A phenylalanine sits on the helical surface of the target, a four helix bundle protein from Gammaproteobacteria, with an alanine and a methionine beside it and charged side chains all around. A 74-residue minibinder was mutated against this protein one position at a time, and each candidate was compared with the best design so far. Every structure and every effect on binding described here came from a computational assessment of a predicted interface, and none was measured.

The target sequence was: MYHEKLDVWQRSCELSVKILIETEKIKNWSFRDQLNRSGLSVPSNIAEGIEKPTMKDKVKFLYISKGSLAEVKTQIIIGEKANYLSAIFSQEVKKDVEAIDFMLTRLIRKIKAPQKTR

The starting binder was: DLKEILEKAIKYYANGDYDGAVDYLLSKDIDGVFAFKEENPDFAKLFKKADDLDEEQMEELAKAIIEFLEKKIQ

Here is the predicted structure of the unmutated complex.
């Protein structure tokens, strides 16, 4: 599948795995479940968007993925404040979220501008 | 390794492919790109609007990242 060659998809999968592993020890099921779903949604929406037939639908799903990144960041901040997550893990995820978000922004730009830039 | 990455990014830049330069650096040295972002807050605005940058702004961003990374290997 073409989306599997994208660096942004691979990195978002790694982020999702990292979250799944780290949250294993969290006793608050509601928090763990929400964070894991948000994390999984990032690469899932990238994959779905890439496979859409139109530029408009591709961009729509890539923006949904950016929304999921914002949810992850919010939940990581909450998790750190609630002492569910270490400061080190929280900082690492925040950096990953920023990187993936920027890569999504670059990908959306490429998709929206089919002719070469001047 | 960083030297090779920079050489290719500079080739993109020299050909006027500023988007290519930035995207290549992201692909190969994302940590370096984000070190640039953290150390150069004047460029934070360009990172926020990366999907709306015109060619002049992309040139400015690509040049600044390349120059920052060149200093790191010296």
């Amino acid at each position: 599948m073409y989306h599997e060659k994208l660096d942004v998809w691979q990195r978002s999968c790694e982020l999702s795995v990292k979250i799944l592993i780290e949250t294993e020890k969290i006793k608050n099921w509601s928090f763990r479940d929400q964070l894991n779903r948000s994390g999984l949604s990032v690469p899932s929406n990238i994959a779905e968007g890439i496979e859409k037939p139109t530029m408009k639908d591709k961009v729509k799903f890539l923006y949904i993925s950016k929304g999921s990144l914002a949810e992850v960041k919010t939940q990581i901040i909450i998790g750190e404040k609630a002492n569910y997550l270490s400061a080190i893990f929280s900082q690492e995820v925040k950096k990953d979220v920023e990187a993936i978000d920027f890569m999504l922004t670059r990908l959306i730009r490429k998709i929206k501008a089919p002719q070469k830039t001047r | 390794d960083l030297k090779e990455i920079l050489e290719k990014a500079i080739k993109y830049y020299a050909n006027g492919d500023y988007d290519g330069a930035v995207d290549y650096l992201l692909s190969k040295d994302i940590d370096g790109v984000f070190a640039f972002k953290e150390e150069n807050p004047d460029f934070a605005k360009l990172f926020k609007k990366a999907d709306d940058l015109d060619e002049e702004q992309m040139e400015e961003l690509a040049k600044a990242i390349i120059e920052f990374l060149e200093k790191k290997i010296q």

The first candidate, Ile30Leu in the binder's third helix, left computed binding about the same. The starting design could not be placed reliably on the target, and exchanging one aliphatic side chain for its isomer did not settle the placement.

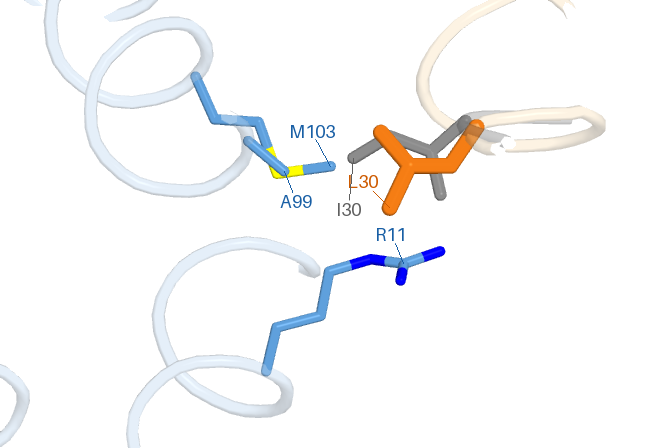
Ile30Leu near target Arg11, Ala99 and Met103, with the old side chain in gray, the new one in orange and target residues in blue. Throughout, dashed lines are the polar contacts of just the one model drawn; the text goes by what most predictions agree on, which may be fewer bonds.

Val22Phe, in the binder's second helix, also made little difference to computed binding. The larger hydrophobic side chain left the pose uncertain, and the starting design was retained.

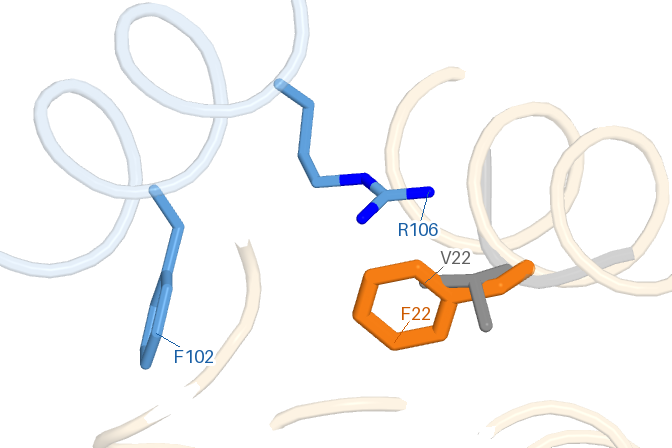
Val22Phe with target Phe102 and Arg106.

With Val22Asp at the same position, computed binding went down. A charge may have been unwelcome where a hydrophobic residue had stood, but neither design had dependable contacts to explain the result.

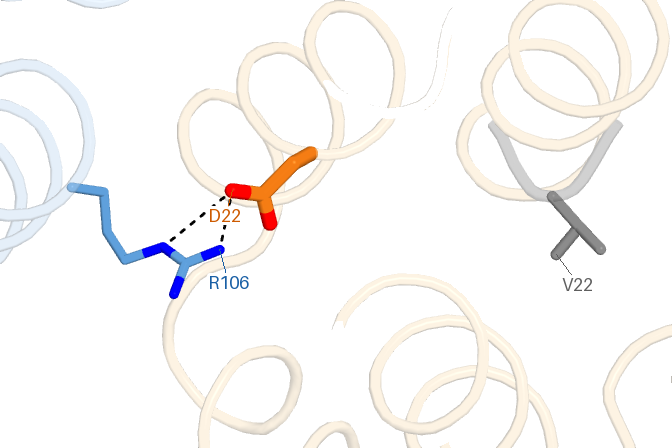
Val22Asp with target Arg106, the old binder overlaid on the new pose.

Asp19Lys, a charge reversal in the second helix, lowered computed binding. The complex remained poorly defined, so the loss could not be traced to a particular interaction.

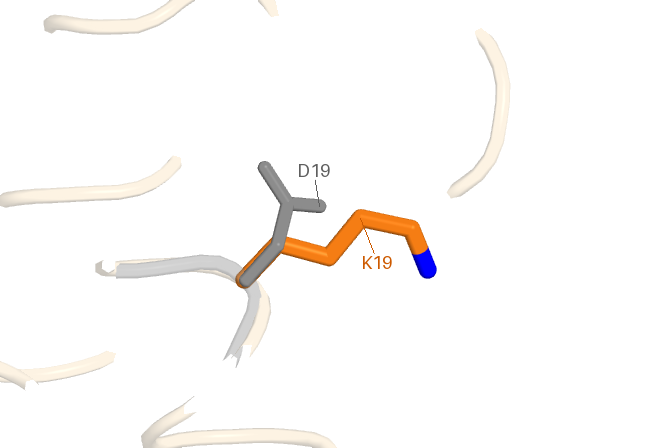
Asp19Lys, the old binder overlaid on the new pose, with no target residue near enough to draw.

Asp23Tyr, one turn further along, sent computed binding sharply up and gave a new best design so far. The binder now adopted a defined pose, with Tyr23 resting against target Met103 and Arg106. Either the added aromatic surface or the removal of a negative charge beside the nonpolar methionine could have been responsible.

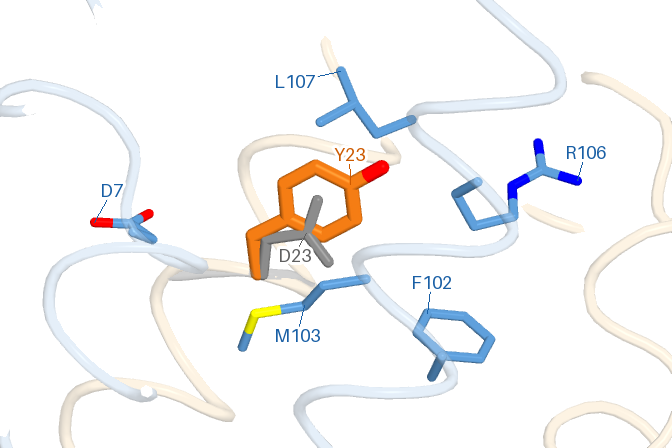
Asp23Tyr with target Met103, Arg106 and their neighbours, the old binder overlaid on the new pose.

After Leu26Ser, also in the second helix, computed binding fell steeply. Leu26 had covered target Ala99, Phe102 and Met103, and with a small polar serine in its place the binder lost its defined pose. This suggested that the leucine anchored the binder on the hydrophobic patch.

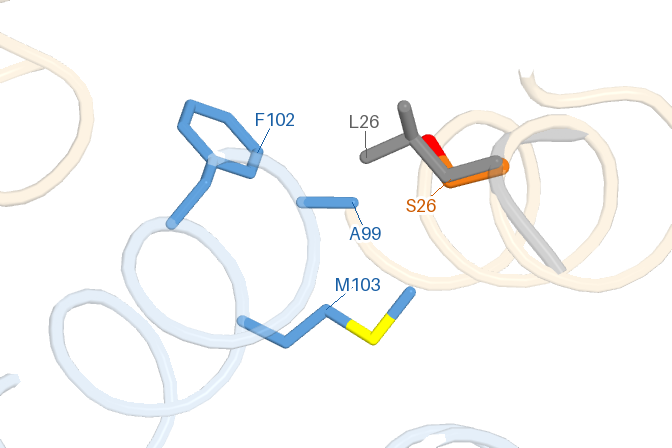
Leu26Ser with target Ala99, Phe102 and Met103, the variant overlaid on the earlier design's pose.

Phe34Asn, in the third helix, brought computed binding down. The ring had lain against target Lys95 and Glu98, whereas asparagine reached only Lys95. Binder Ile30 and Asp31 also lost hold of that lysine. New salt bridges from binder Glu38 to Lys95 and binder Lys48 to Glu98, along with contact between binder Leu53 and target Phe102, evidently did not compensate.

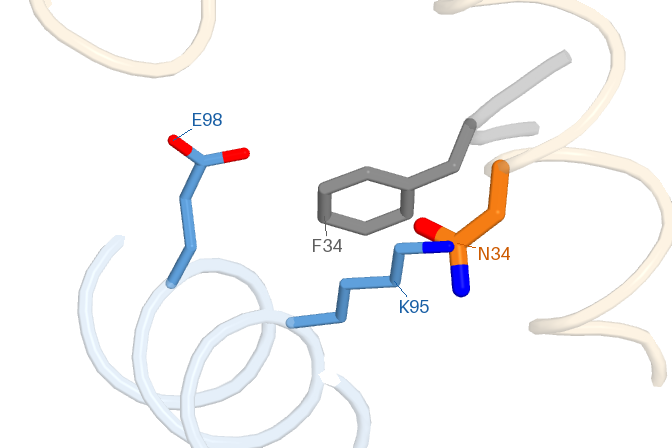
Phe34Asn with target Lys95 and Glu98.

In the fourth helix, Ala50Gly reduced computed binding. The backbone hydrogen bond to target Arg106 survived, but the alanine's packing against target Phe102 and Thr105 disappeared, although binder Leu53 came into contact with Phe102. Both the missing methyl group and glycine's low helix propensity may have contributed.

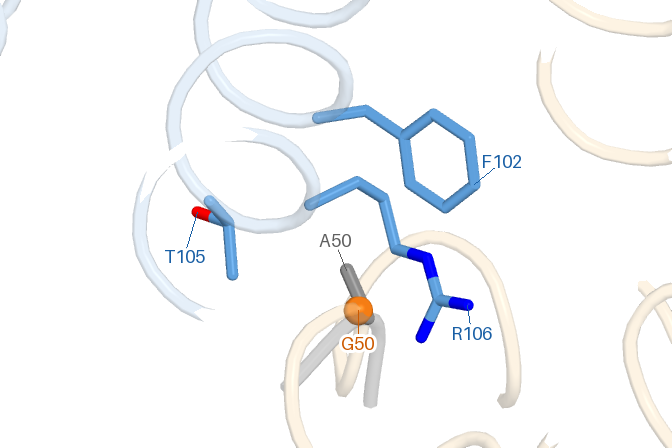
Ala50Gly with target Phe102, Thr105 and Arg106.

The next candidate carried Val22Leu, and computed binding held level. Both side chains touched target Phe102, and an added contact between binder Ile30 and target Ala99 brought no clear benefit. Position 22 appeared to tolerate hydrophobic residues of different sizes, and valine was kept.

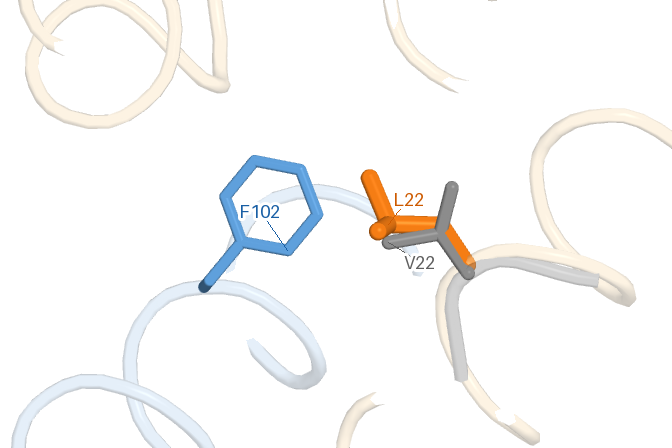
Val22Leu with target Phe102.

Computed binding went down with Lys37His in the third helix. Lys37 had formed a salt bridge with target Glu98, while the shorter, mostly neutral histidine found no stable partner. Loss of the ion pair was a plausible cause, and a new contact between binder Phe47 and Glu98 did not offset it.

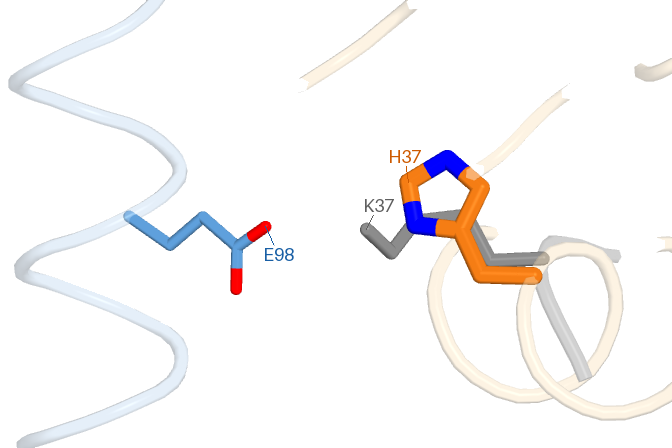
Lys37His with target Glu98.

Asp19Glu lengthened the side chain by one methylene group, and computed binding declined. Aspartate had paired with target Arg106. Glutamate kept that salt bridge, packed against the arginine and also paired with target Lys110. Elsewhere, binder Leu53 gained contact with target Phe102 and binder Ser27 lost contact with target Asp7. These mostly favorable-looking changes did not readily explain the decline.

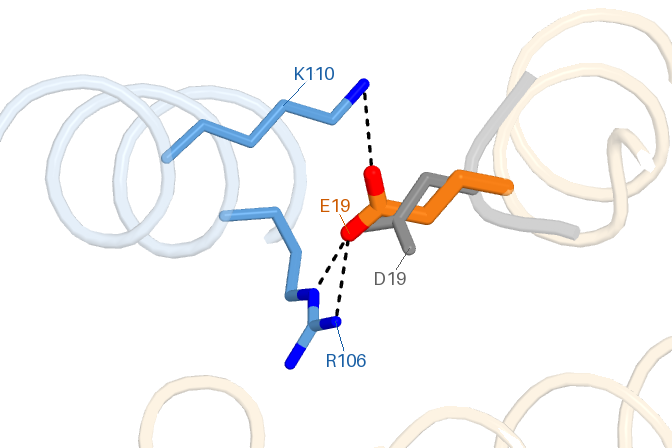
Asp19Glu with target Arg106 and Lys110.

Tyr24His, in the second helix, raised computed binding greatly and was carried forward alongside Tyr23. Tyr24 had only grazed target Asp7, whereas His24 formed a backbone hydrogen bond to it. Binder Ser27 gained a hydrogen bond to the Asp7 backbone, binder Lys28 gained one to target Gln10, and binder Ile30 met target Asp96. The smaller ring probably let the helix settle against this polar edge of the site.

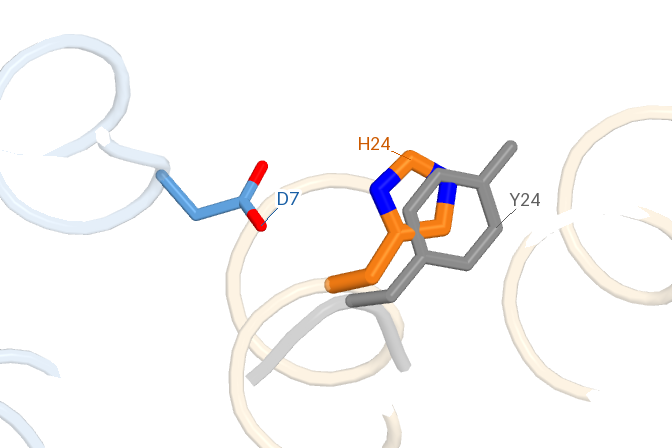
Tyr24His with target Asp7.

One turn away, Ser27Ala caused a large drop in computed binding. Alanine still touched target Asp7 and kept the backbone hydrogen bond to target Arg11, but it had no hydroxyl to bond with the Asp7 backbone. Binder Tyr23 also lost contact with Asp7. The serine's hydrogen bond therefore seemed important for holding this edge in place.

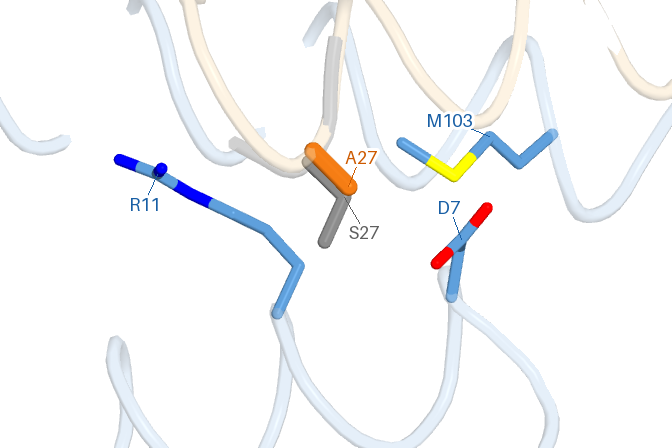
Ser27Ala with target Asp7, Arg11 and Met103.

When Asp19Trp was introduced, computed binding went far down. The indole spread over target Phe102, Thr105, Arg106 and Arg109, giving up the aspartate's salt bridge to Arg106. Binder Asp17 paired with that arginine instead, and new hydrogen bonds reached target Val8 and Arg11. However, binder His24 and Ser27 lost their hydrogen bonds to target Asp7, and binder Leu26 left target Met103, suggesting that the bulky ring had displaced the helix.

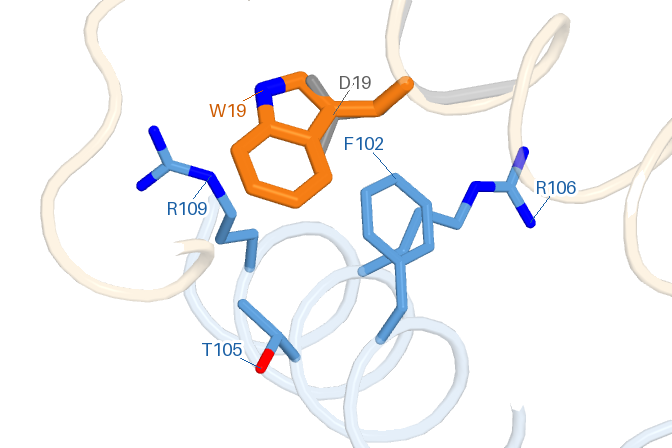
Asp19Trp with target Phe102, Thr105, Arg106 and Arg109, the old binder overlaid on the new pose.

Leu26Trp cut computed binding substantially. Tryptophan retained the leucine's contacts with target Ala99 and Phe102 but exchanged Met103 for Glu98. Binder Ile30 separated from target Ala99, and binder Ala50 no longer packed against target Arg106. Together with the serine result, this implied that the patch required a hydrophobic side chain of moderate size.

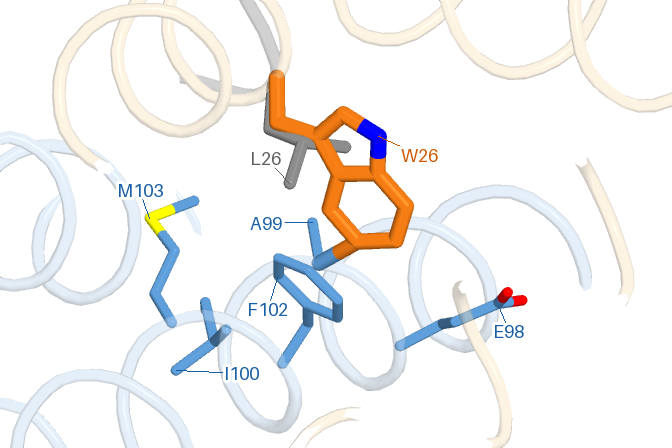
Leu26Trp with target Glu98, Ala99, Ile100, Phe102 and Met103.

For the Asp19Gln candidate, computed binding was much lower. The neutral amide lay against target Arg106 and hydrogen bonded to it, but could not form a salt bridge. Binder Tyr23 traded its contact with target Asp7 for hydrogen bonds to the backbone of target Met103 and Leu107, while binder Ser27 and Lys28 lost their bonds to target Asp7 and Gln10. Across the variants at position 19, both the charge and the short reach of aspartate appeared to matter.

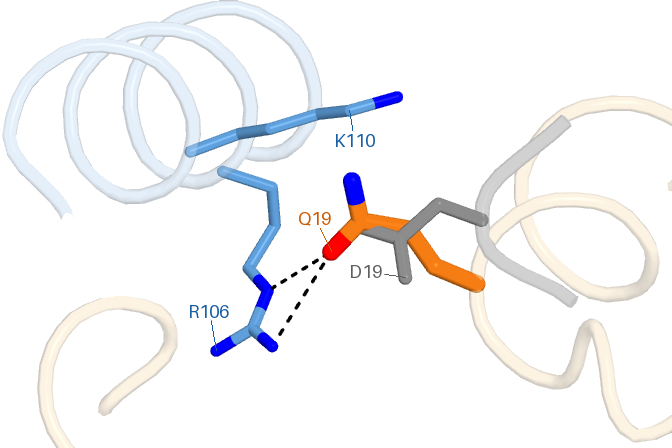
Asp19Gln with target Arg106 and Lys110.

Tyr23Asn moved computed binding up, and this candidate became the best design so far. Tyrosine had touched target Asp7, Met103 and Arg106, whereas asparagine touched only Met103, and binder Ala50 stopped packing against Arg106. The contacts alone did not account for the gain. Because asparagine resembles a neutral aspartate, the earlier benefit of tyrosine may have owed more to removing the charge than to adding a ring.

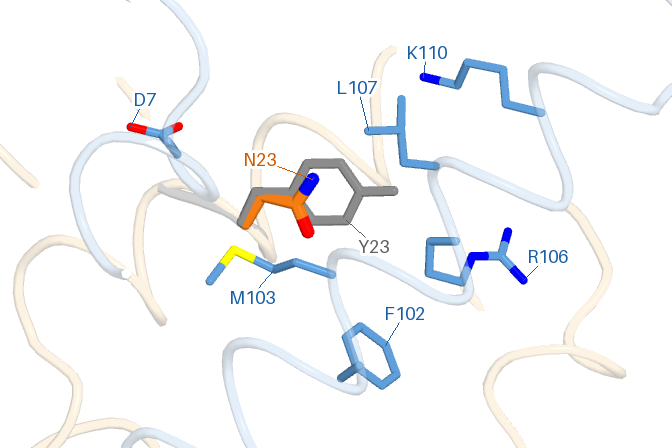
Tyr23Asn with target Asp7, Met103, Arg106 and their neighbours.

Leu53Phe, in the loop after the fourth helix, drove computed binding steeply down. The backbone hydrogen bonds to target Arg106 and Arg109 persisted, but the ring did not reproduce the leucine's packing against target Phe102, and binder His24 lost a hydrogen bond to target Asp7. The flat, rigid side chain probably fitted this space poorly.

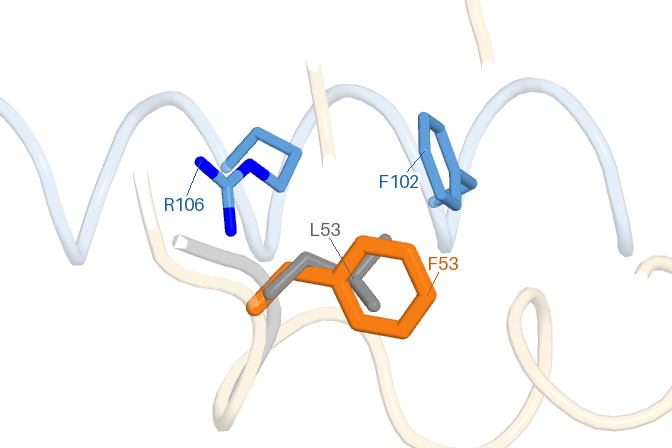
Leu53Phe with target Phe102 and Arg106.

With Phe34Ile, computed binding was essentially unchanged, and phenylalanine was retained. Isoleucine kept contact with target Lys95 but not Glu98. Binder Ile30 lost contact with target Asp96, and the salt bridge from binder Lys37 to Glu98 disappeared, so that pair was apparently dispensable in this setting. The contrast with asparagine, though tested in an earlier design, suggested that hydrophobic character mattered more here than aromaticity.

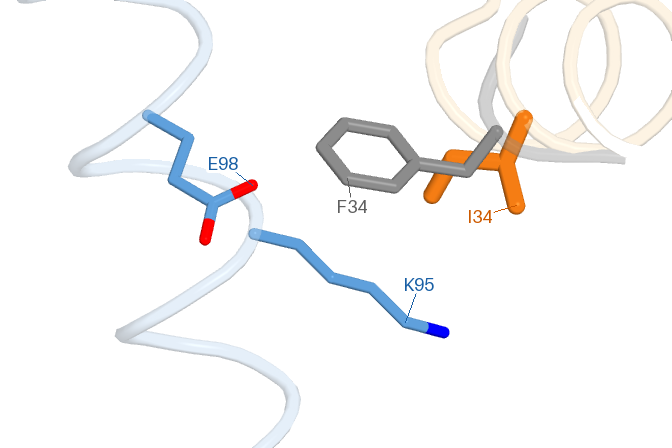
Phe34Ile with target Lys95 and Glu98.

The best design overall differed from the start by Asp23Asn and Tyr24His, had far higher computed binding, and formed a confidently predicted interface. Its sequence was: DLKEILEKAIKYYANGDYDGAVNHLLSKDIDGVFAFKEENPDFAKLFKKADDLDEEQMEELAKAIIEFLEKKIQ

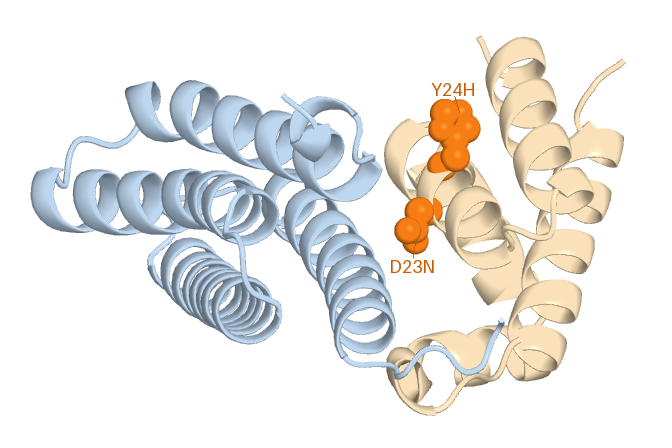
The final complex, with the target in pale blue, the binder in pale orange and the side chains that differ from the start as orange spheres.

Taken together, the predictions favored a binder that covered target Ala99, Phe102 and Met103 with closely fitting hydrophobic side chains. Binder Leu26 lay across this patch, while Val22, Phe47, Ala50, Leu53 and Met58 gathered around the target phenylalanine. Leucine was preferred at positions 26 and 53, and alanine over glycine at 50. Positions 22 and 34 accepted other hydrophobic residues but fared worse with the polar ones tried.

Around that core, the predictions favored compact polar residues on the binder: a neutral Asn23 beside target Met103, His24 and Ser27 hydrogen bonded to target Asp7, and a short, acidic Asp19 paired with target Arg106. Lysine was also preferred to histidine at position 37, opposite target Glu98. The changes to avoid were large aromatic rings at 19, 26 or 53, a small polar residue at 26, aspartate at 22 or 23, loss of the hydroxyl at 27, and any lengthening or neutralizing of Asp19, which lowered computed binding even when the replacement touched more of the target.